Target, an ACB domain-containing protein from Agaricales (possibly one domain of a longer chain): MRPFSSREFYIPRQSSSAIMSEAKFNKAVEIIQSLPKDGPVKPSQEDQLFFYARYKQATIGDVNTTRPGMLDFTGKAKWDAWASVKGTSKEDAYKQYVERLIEILKAAGDEASKKHIEEIEAA

Starting binder, a nanobody, numbered sequentially along the chain: QVQLQESGGGLVQAGGSLRLSCAGSGRNVSFYSMAWFRQAPGKEREFVSSINWDDGRTVYRDSVKGRFTIARDNAANAVYLQMNSLKPEDTAVYYCAASRWVFGPDYWGQGTQVTVSS

Structure prediction before any mutation:
């Protein structure tokens, strides 16, 4: 029977994969904020809601507010998108966010977008 | 229907500081973020900083990290940009912007001039 090491103190672990996923997510957020409005990246309304939902799921987790009331159509759409991803883990939300942005950048195909893909992958 | 009004621009010596303010007015809208952009003569408008309206998360262009600080006041529908250690290359018209969605902006202010002299 092998003895347990009684000297090992419990130290909170930091997952390397989770840190790298968050770094790529943070870079993706930065890239979206920097995109030119009149450039080749043309997000649909569905894209807007996709990114919004994963951002909320990644940063807060499951939807934790009540659905907005009468006449707040934008708020309802945002809330519904967030609610639709309930149960998605933080790490999966990071990955879905990043992968969708890479898809959009690949579809745009210009040199700035190719550079952004490299930035995300190196993060 | 959203109106954004910048203030606080002016002339300052290199190494100095300025604080820009932007107040939003108009009909209630669900903001995702507010941001500052700038445009120097003969150049494209460029991103400076943004702040997520709900969680206060900030983003900065690399050239201003450590020198500029964005802050929000949700009750006042306002955003601020504290600019320290100013350099001549920071000279530009600074625009406040707001976004309803992740990709934006949707709304722009009129701009405020910042001039940094050597």
């Amino acid at each position: 029977m092998r003895p347990f090491s009684s000297r090992e103190f419990y130290i909170p672990r930091q997952s390397s994969s989770a840190i790298m996923s968050e770094a790529k997510f943070n870079k993706a957020v930065e890239i979206i904020q920097s995109l030119p409005k009149d450039g080749p990246v043309k997000p649909s309304q569905e894209d807007q809601l996709f990114f919004y939902a994963r951002y909320k799921q990644a940063t807060i987790g499951d939807v934790n507010t009540t659905r907005p009331g009468m006449l707040d159509f934008t708020g309802k759409a945002k809330w519904d998108a967030w609610a639709s991803v309930k149960g998605t883990s933080k790490e999966d939300a990071y990955k879905q966010y990043v992968e969708r942005l890479i898809e959009i950048l690949k579809a745009a195909g210009d040199e700035a977008s190719k550079k952004h893909i490299e930035e995300i992958e190196a993060a | 229907q959203v109106q954004l009004q910048e203030s606080g621009g002016g002339l300052v010596q290199a190494g100095g500081s300025l604080r820009l303010s932007c107040a939003g007015s108009g009909r209630n809208v669900s903001f995702y973020s507010m941001a500052w952009f700038r445009q120097a003569p003969g150049k494209e408008r460029e991103f400076v900083s943004s702040i997520n309206w709900d969680d206060g998360r900030t983003v900065y262009r690399d050239s201003v990290k450590g020198r500029f600080t964005i802050a929000r006041d949700n009750a006042a529908n306002a955003v601020y940009l504290q600019m320290n250690s100013l350099k001549p290359e920071d000279t530009a018209v600074y625009y406040c912007a707001a976004s309803r969605w992740v990709f934006g902006p949707d709304y722009w202010g009129q701009g405020t001039q910042v001039t940094v002299s050597s």

ACB domains are best known for binding long-chain acyl-CoA. The site used here was a mostly helical face of the target, running from E22 to S34 and from D47 to I60, plus Y94, Y97 and a loop containing L35, K37, V41 and P43. It offered a greasy patch (I32, L35, P43, F51, Y52) beside a more polar region with charges of both signs (E22, E30, K56).

In the starting model, V102 and F103 in the binder's CDR3 covered the greasy patch, while W101 lay across target residues Q45, Q48, L49, T74 and K78. CDR2 worked the polar side: N52, D55 and R57 around target Y55, and D54 paired with target K56. In CDR1, Y32 rested on target Y52.

Structures and outcomes alike were computed by a prediction model; nothing here has been tested at the bench.

## Step 1: Y32S + R57N + V102K

Introduced into the binder, these changes in CDR1, CDR2 and CDR3 gave a predicted affinity that was severely compromised, so the start remained the current lead. Y32 had rested on target Y52, but S32 only grazed K37. R57 had hydrogen-bonded to target N26 and covered Y55; N57 held nothing steadily. V102 had sat against target I32, F51 and Y52, whereas K102 kept only its backbone hydrogen bond to Q48. The whole pose shifted. A likely contributor was lysine's charge, a poor match for a greasy patch.

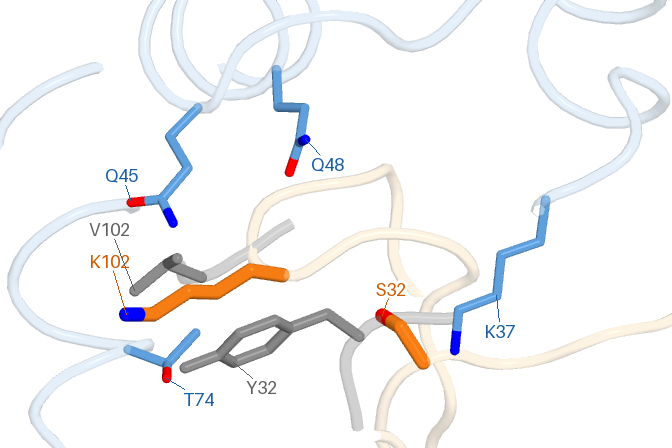
V102K and Y32S near target residues K37, Q45, Q48 and T74, with the old side chains in gray, the new ones in orange and the target in blue. Dashes in these pictures mark polar contacts in a single prediction; a bond that most other predictions lack is treated as absent in the text.

## Step 2: S33L + D55N + R100Y

Think of this set, one change per CDR, as a large predicted downgrade to binding; the current lead stood. The contacts don't explain it. L33 gained a surface on target Q33, Y100 gained one on T74 while keeping the backbone hydrogen bond to K78, and the binder's R57 picked up a salt bridge with E22. The visible loss was at position 55, where aspartate's hydrogen bond to target Y55 gave way to one from asparagine to T59.

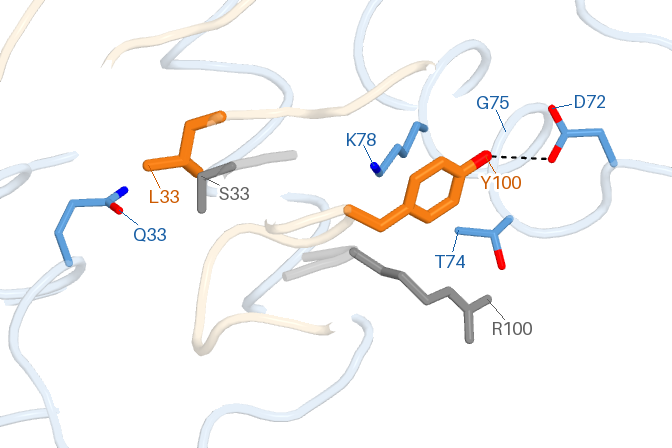
R100Y and S33L beside target residues Q33, D72, T74, G75 and K78.

## Step 3: S30K + S50K + P105A

The predicted effect of this trio on binding, judged against the current lead, was a large reduction, and none of it was kept. S30 (CDR1) and P105 (CDR3) had each made a backbone hydrogen bond, to target K78 and K37 respectively, and S50 (CDR2) had hydrogen-bonded to Q33. The model gave no trustworthy placement for the variant, so its new contacts can't be read. One possible reason is that lysine is much longer than the serine it replaced at position 50.

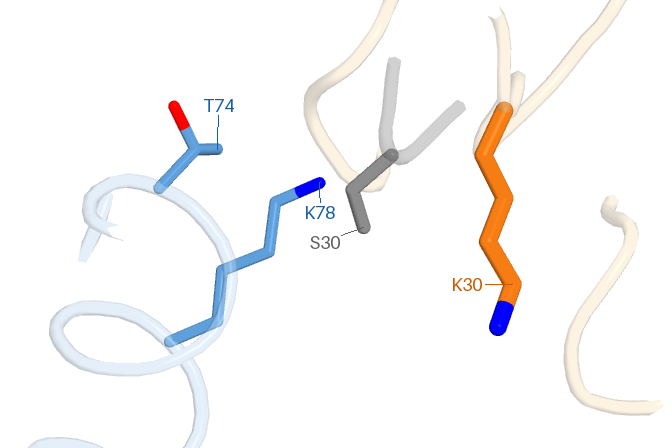
S30K near target residues T74 and K78, with the variant laid onto the earlier pose.

## Step 4: Y32R + R57I

Variant Y32R + R57I was annotated as strongly affinity-lowering by prediction, leaving the current lead in place. R57, in CDR2, had hydrogen-bonded to target N26 and lain against Y55, and Y32 had covered Y52. The variant's pose was too uncertain to show what replaced them. Isoleucine has no polar group in its side chain to hydrogen-bond with N26, which may have contributed, but the two changes were not separated.

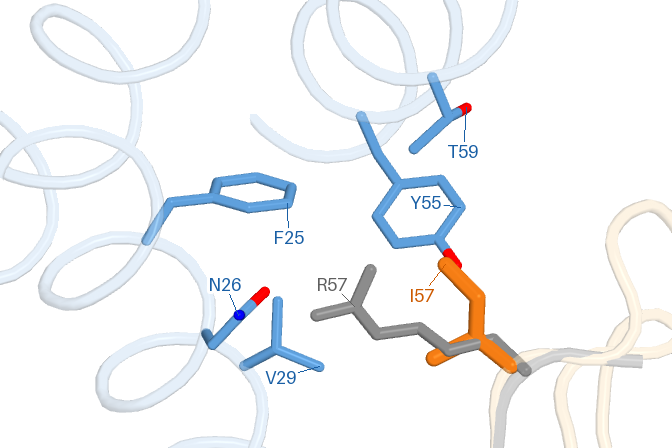
R57I near target residues F25, N26, V29, Y55 and T59, with the variant laid onto the earlier pose.

## Step 5: Y32N + W101F

Introduced together, Y32N in CDR1 and W101F in CDR3 gave a predicted affinity that was roughly conserved; without a gain, they were not carried forward. N32 now only brushed target Y52. F101 still covered Q48, L49 and K78 and added Y52, but lost Q45 and T74. Elsewhere, the binder's D54 lost its salt bridge with K56 while R57 gained one with E22, and V59 reached V29. These losses and gains may have offset each other. The result also shows that losing the tyrosine at position 32 need not be ruinous.

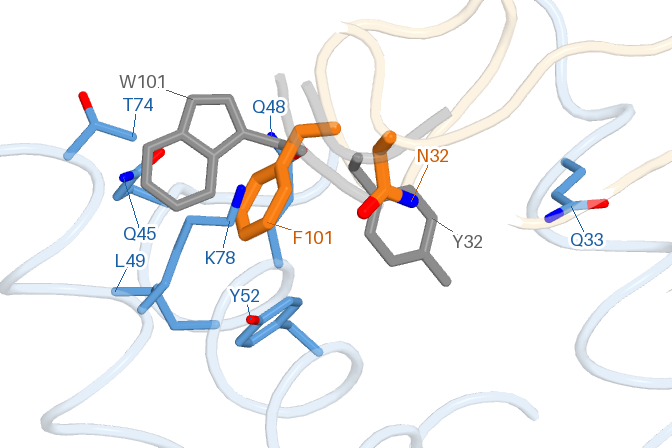
W101F and Y32N over target residues Q33, Q45, Q48, L49, Y52, T74 and K78.

## Step 6: S30W + F103R

Think of S30W + F103R as a large predicted downgrade; the current lead was unchanged. F103, in CDR3, had been the most deeply engaged greasy residue, against target I32, L35, P43, Q48 and F51, with a backbone hydrogen bond to Q48. S30 had contributed a backbone hydrogen bond to K78. No dependable pose emerged for the variant. Arginine's charge probably suited the greasy pocket around position 103 badly, though S30W was never tried alone.

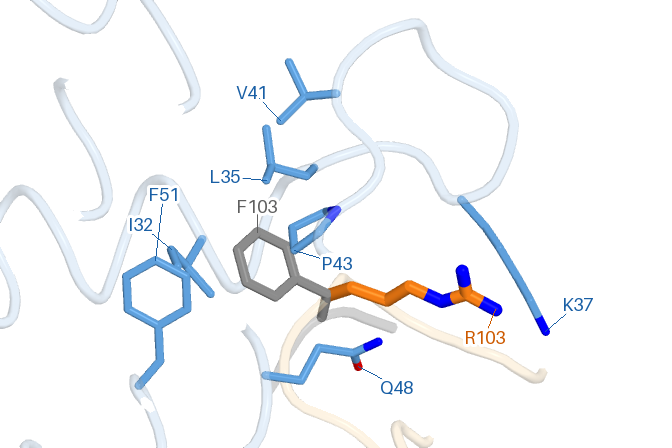
F103R among target residues I32, L35, K37, V41, P43, Q48 and F51.

## Step 7: Y32R + N52Q

The predicted effect of Y32R + N52Q, judged against the current lead, was a large reduction, so both changes were dropped. Y32 had rested on target Y52, and N52, in CDR2, had both hydrogen-bonded to and lain against Y55. The variant could not be placed reliably. Arginine gives up the aromatic ring that had faced Y52, a possible cause; N52Q is a milder swap, keeping the amide and adding length, but this pair can't say which change mattered.

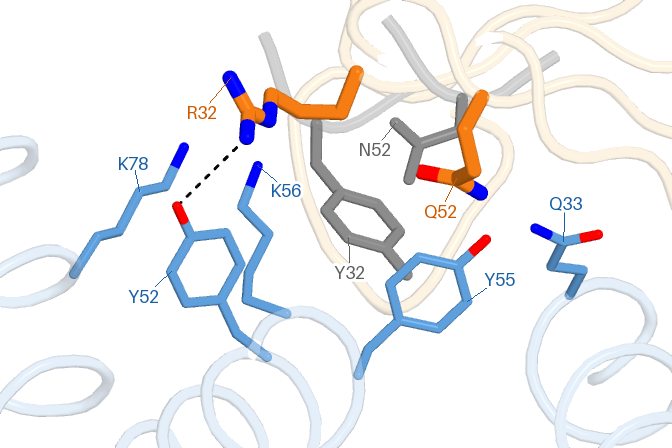
Y32R and N52Q near target residues Q33, Y52, Y55, K56 and K78.

## Step 8: D55G + R100F + V102E

Variant D55G + R100F + V102E was annotated as strongly affinity-lowering in the predictions, and the start stayed in front. D55 had hydrogen-bonded to target Y55, R100 had offered a backbone hydrogen bond to K78, and V102 had filled space against I32, F51 and Y52. The model was unsure where the altered binder would sit. Glutamate's negative charge was probably unwelcome on that greasy surface, as lysine's positive one may have been.

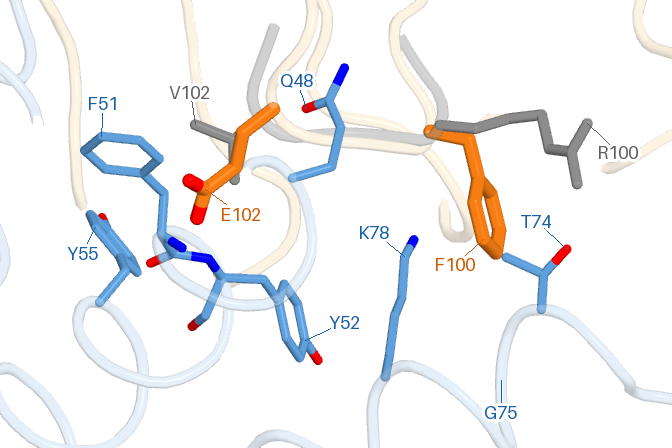
V102E and R100F near target residues Q48, F51, Y52, Y55, T74, G75 and K78, with the variant laid onto the earlier pose.

## Step 9: S30R + V102D

Introduced into the binder, S30R + V102D gave a predicted affinity that was badly compromised, and the current lead held. R30 found no lasting partner. D102 lost the backbone hydrogen bond to target Q48 and made only glancing contact with I32, Q33, Y52 and K78. Around them, Y32 came away from Y52, N52 from Y55 and V59 from E30; new contacts from F31, W53 and D54 did not compensate. Aspartate, short and charged, was likely a poor filler for valine's greasy site.

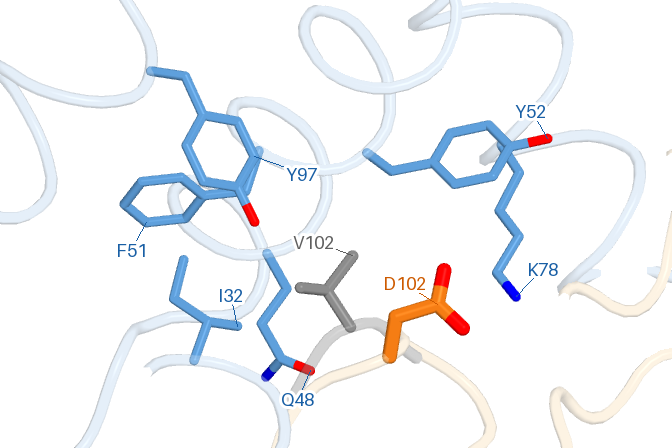
V102D near target residues I32, Q48, F51, Y52, K78 and Y97.

## Step 10: Y32S + D55N + F103Y

Think of Y32S + D55N + F103Y as another large predicted downgrade, with nothing carried forward. F103Y looks gentle, since it keeps the ring and adds only a hydroxyl, yet the variant had no reliable pose. The lost originals were Y32 on target Y52, D55 hydrogen-bonded to Y55, and F103 in its greasy pocket. The extra hydroxyl may have been unwelcome there, but the other two changes could equally be responsible.

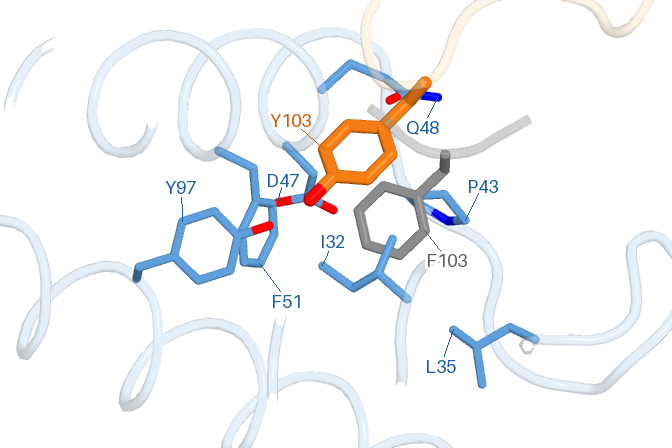
F103Y among target residues I32, L35, P43, D47, Q48, F51 and Y97, with the variant laid onto the earlier pose.

## Step 11: N52Q + D54E + D55T

The predicted effect of this CDR2 trio, judged against the current lead, was a clear improvement, and all three changes were carried forward. Q52 still lay on target Y55, though without the hydrogen bond. E54 kept the salt bridge with K56, as expected from its unchanged charge. T55 left Y55 and settled on I60. Nearby, the binder's R57 gained a salt bridge with E22 and contact with F25, and V59 reached V29. The better-engaged R57 may account for part of the gain; the three changes were not separated.

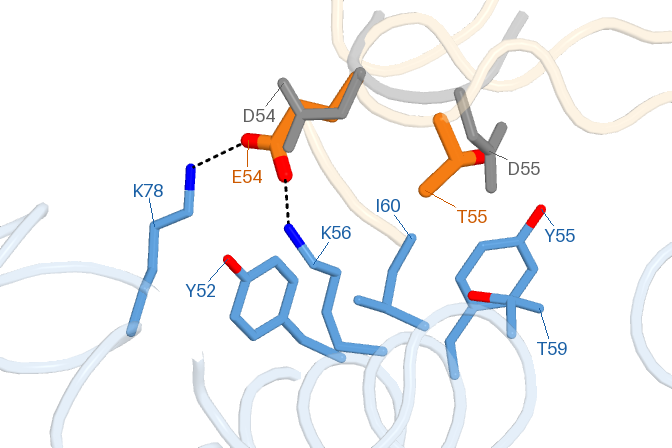
D55T and D54E near target residues Y52, Y55, K56, T59, I60 and K78.

## Step 12: Y32S + R57K

Variant Y32S + R57K, built on the new lead, was annotated as strongly affinity-lowering by prediction and was discarded. In that lead, R57 formed a salt bridge with target E22, hydrogen-bonded to N26 and touched F25, Y55 and T59. Lysine keeps the positive charge but has a smaller polar head, which may not serve so many neighbors. The pose was too uncertain to check, and Y32S muddies the comparison.

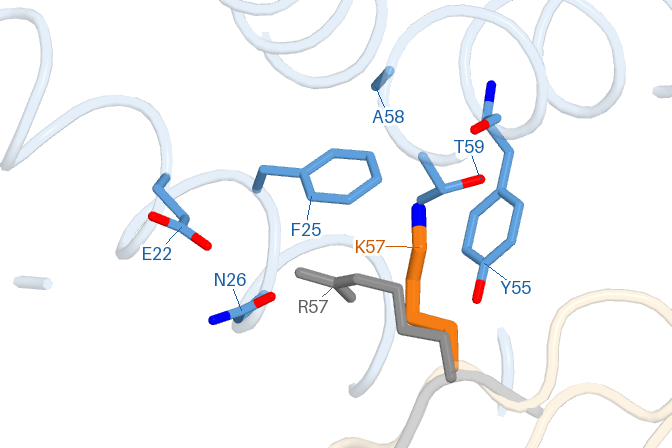
R57K near target residues E22, F25, N26, Y55, A58 and T59, with the variant laid onto the earlier pose.

## Step 13: Y32W + W101Q

Introduced together, Y32W in CDR1 and W101Q in CDR3 gave a predicted affinity that was clearly improved, and both were carried forward. W32 covered target Y52 and Y55, where tyrosine had reached only Y52. Q101 kept Q48 but gave up Y52 and K78. Some neighboring contacts also went, including R57 on Y55. Tryptophan's larger aromatic surface plausibly suited the two target tyrosines, though W101Q shares the credit.

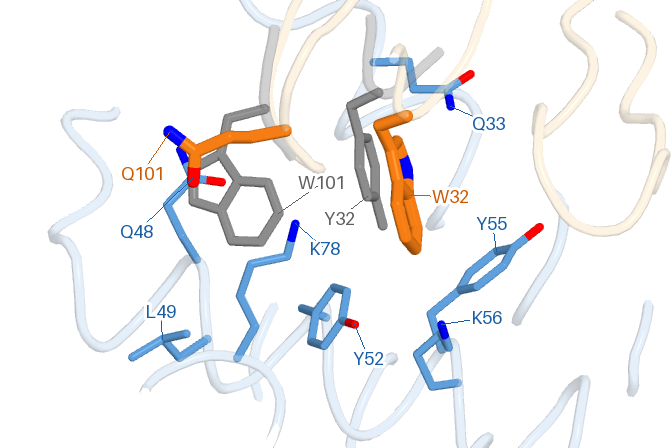
W101Q and Y32W near target residues Q33, Q48, L49, Y52, Y55, K56 and K78.

## Step 14: S50R + V102S + G104H

Think of S50R + V102S + G104H as a large predicted downgrade; the current lead stayed. S50 had hydrogen-bonded to target Q33, V102 had covered F51 and Y52, and G104, in CDR3, had paired backbone to backbone with I32. None of these could be traced in the variant, whose pose was unreliable. Serine is smaller and more polar than valine, so it probably covered the greasy patch less well, but three changes at once hide the main culprit.

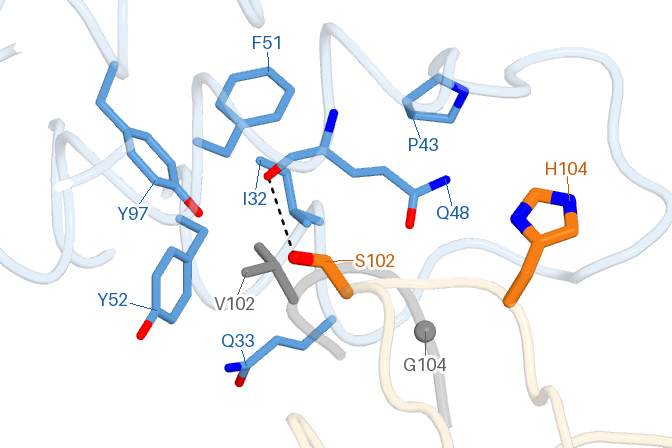
V102S and G104H near target residues I32, Q33, P43, Q48, F51, Y52 and Y97.

## Step 15: S50Y + V102F + P105Y

The predicted effect of S50Y + V102F + P105Y, judged against the current lead, was a large reduction, so the set was rejected. Y50 lay on target V29 and Q33, and Y105 on Q33 with a backbone hydrogen bond to K37. F102 kept F51 but lost Y52. Meanwhile F103 lost I32 and its backbone hydrogen bond to Q48, and Q101 lost Q48. The added bulk may have disturbed the neighboring F103.

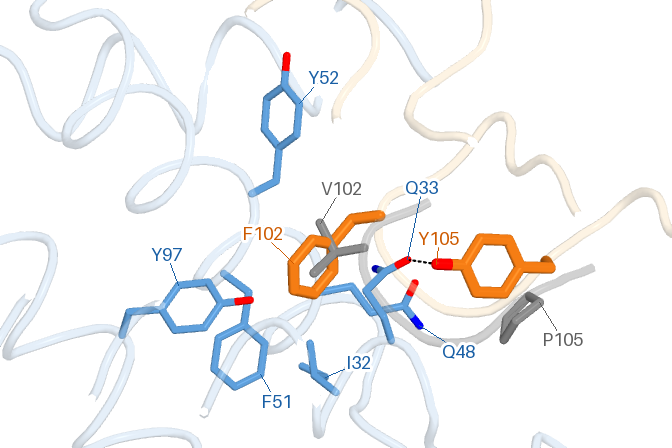
V102F and P105Y near target residues I32, Q33, Q48, F51, Y52 and Y97.

## Step 16: G104Y + P105Q

Variant G104Y + P105Q was annotated as about affinity-preserving by prediction, and the current lead was kept. Y104 retained the backbone pairing with target I32, lay against L35, P36, K37 and P43, and its side chain hydrogen-bonded to the backbone of V41. Q105 hydrogen-bonded to the backbone of Q33. Against that, V59 lost E30. The contacts don't explain why so much new contact brought no predicted gain.

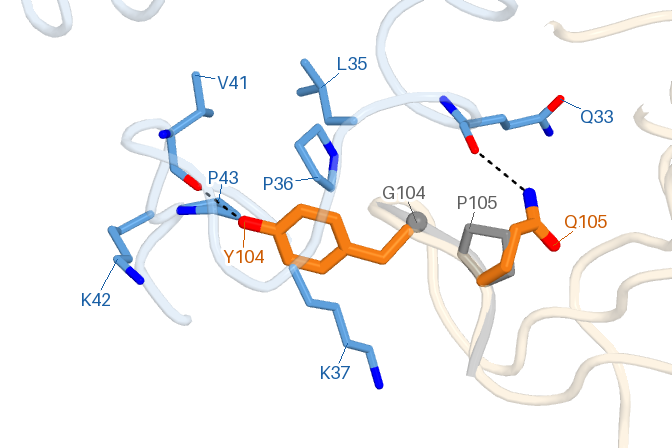
G104Y and P105Q near target residues Q33, L35, P36, K37, V41, K42 and P43.

## The final design

The best design was the lead from step 13, carrying Y32W + N52Q + D54E + D55T + W101Q, and predicted to bind far better than the start: QVQLQESGGGLVQAGGSLRLSCAGSGRNVSFWSMAWFRQAPGKEREFVSSIQWETGRTVYRDSVKGRFTIARDNAANAVYLQMNSLKPEDTAVYYCAASRQVFGPDYWGQGTQVTVSS

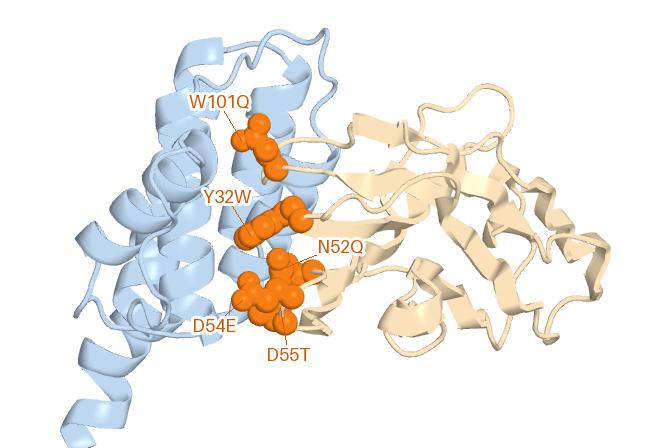
The whole final complex, with the target in pale blue, the binder in pale orange and the changed side chains as orange spheres.

## What this target wants from a binder

The predictions favor a greasy CDR3 tip against target I32, L35, P43, F51 and Y52. At 103, phenylalanine is the safe choice: arginine and tyrosine both appeared in much weaker sets. At 102, valine's modest greasy side chain is favored; sets with lysine, glutamate, aspartate, serine or phenylalanine all fell far behind, though always in company.

In CDR2, arginine at 57 looks valuable for reaching E22, N26 and F25, and sets replacing it with asparagine, isoleucine or lysine all did much worse. An acid at 54 suits K56. Glutamine at 52 and threonine at 55 belong to a favorable trio, but their separate worth is unknown. Position 50 seems to want a small serine beside Q33, since the sets with lysine, arginine and tyrosine all failed in prediction.

At 32, a broad aromatic over Y52 and Y55 is the best bet, although asparagine was tolerated in one pairing. Position 101 is more forgiving: phenylalanine held level and glutamine accompanied a gain. What to avoid most is charge on the greasy patch, bulk at 50, and the assumption that more contacts always mean a better predicted binder.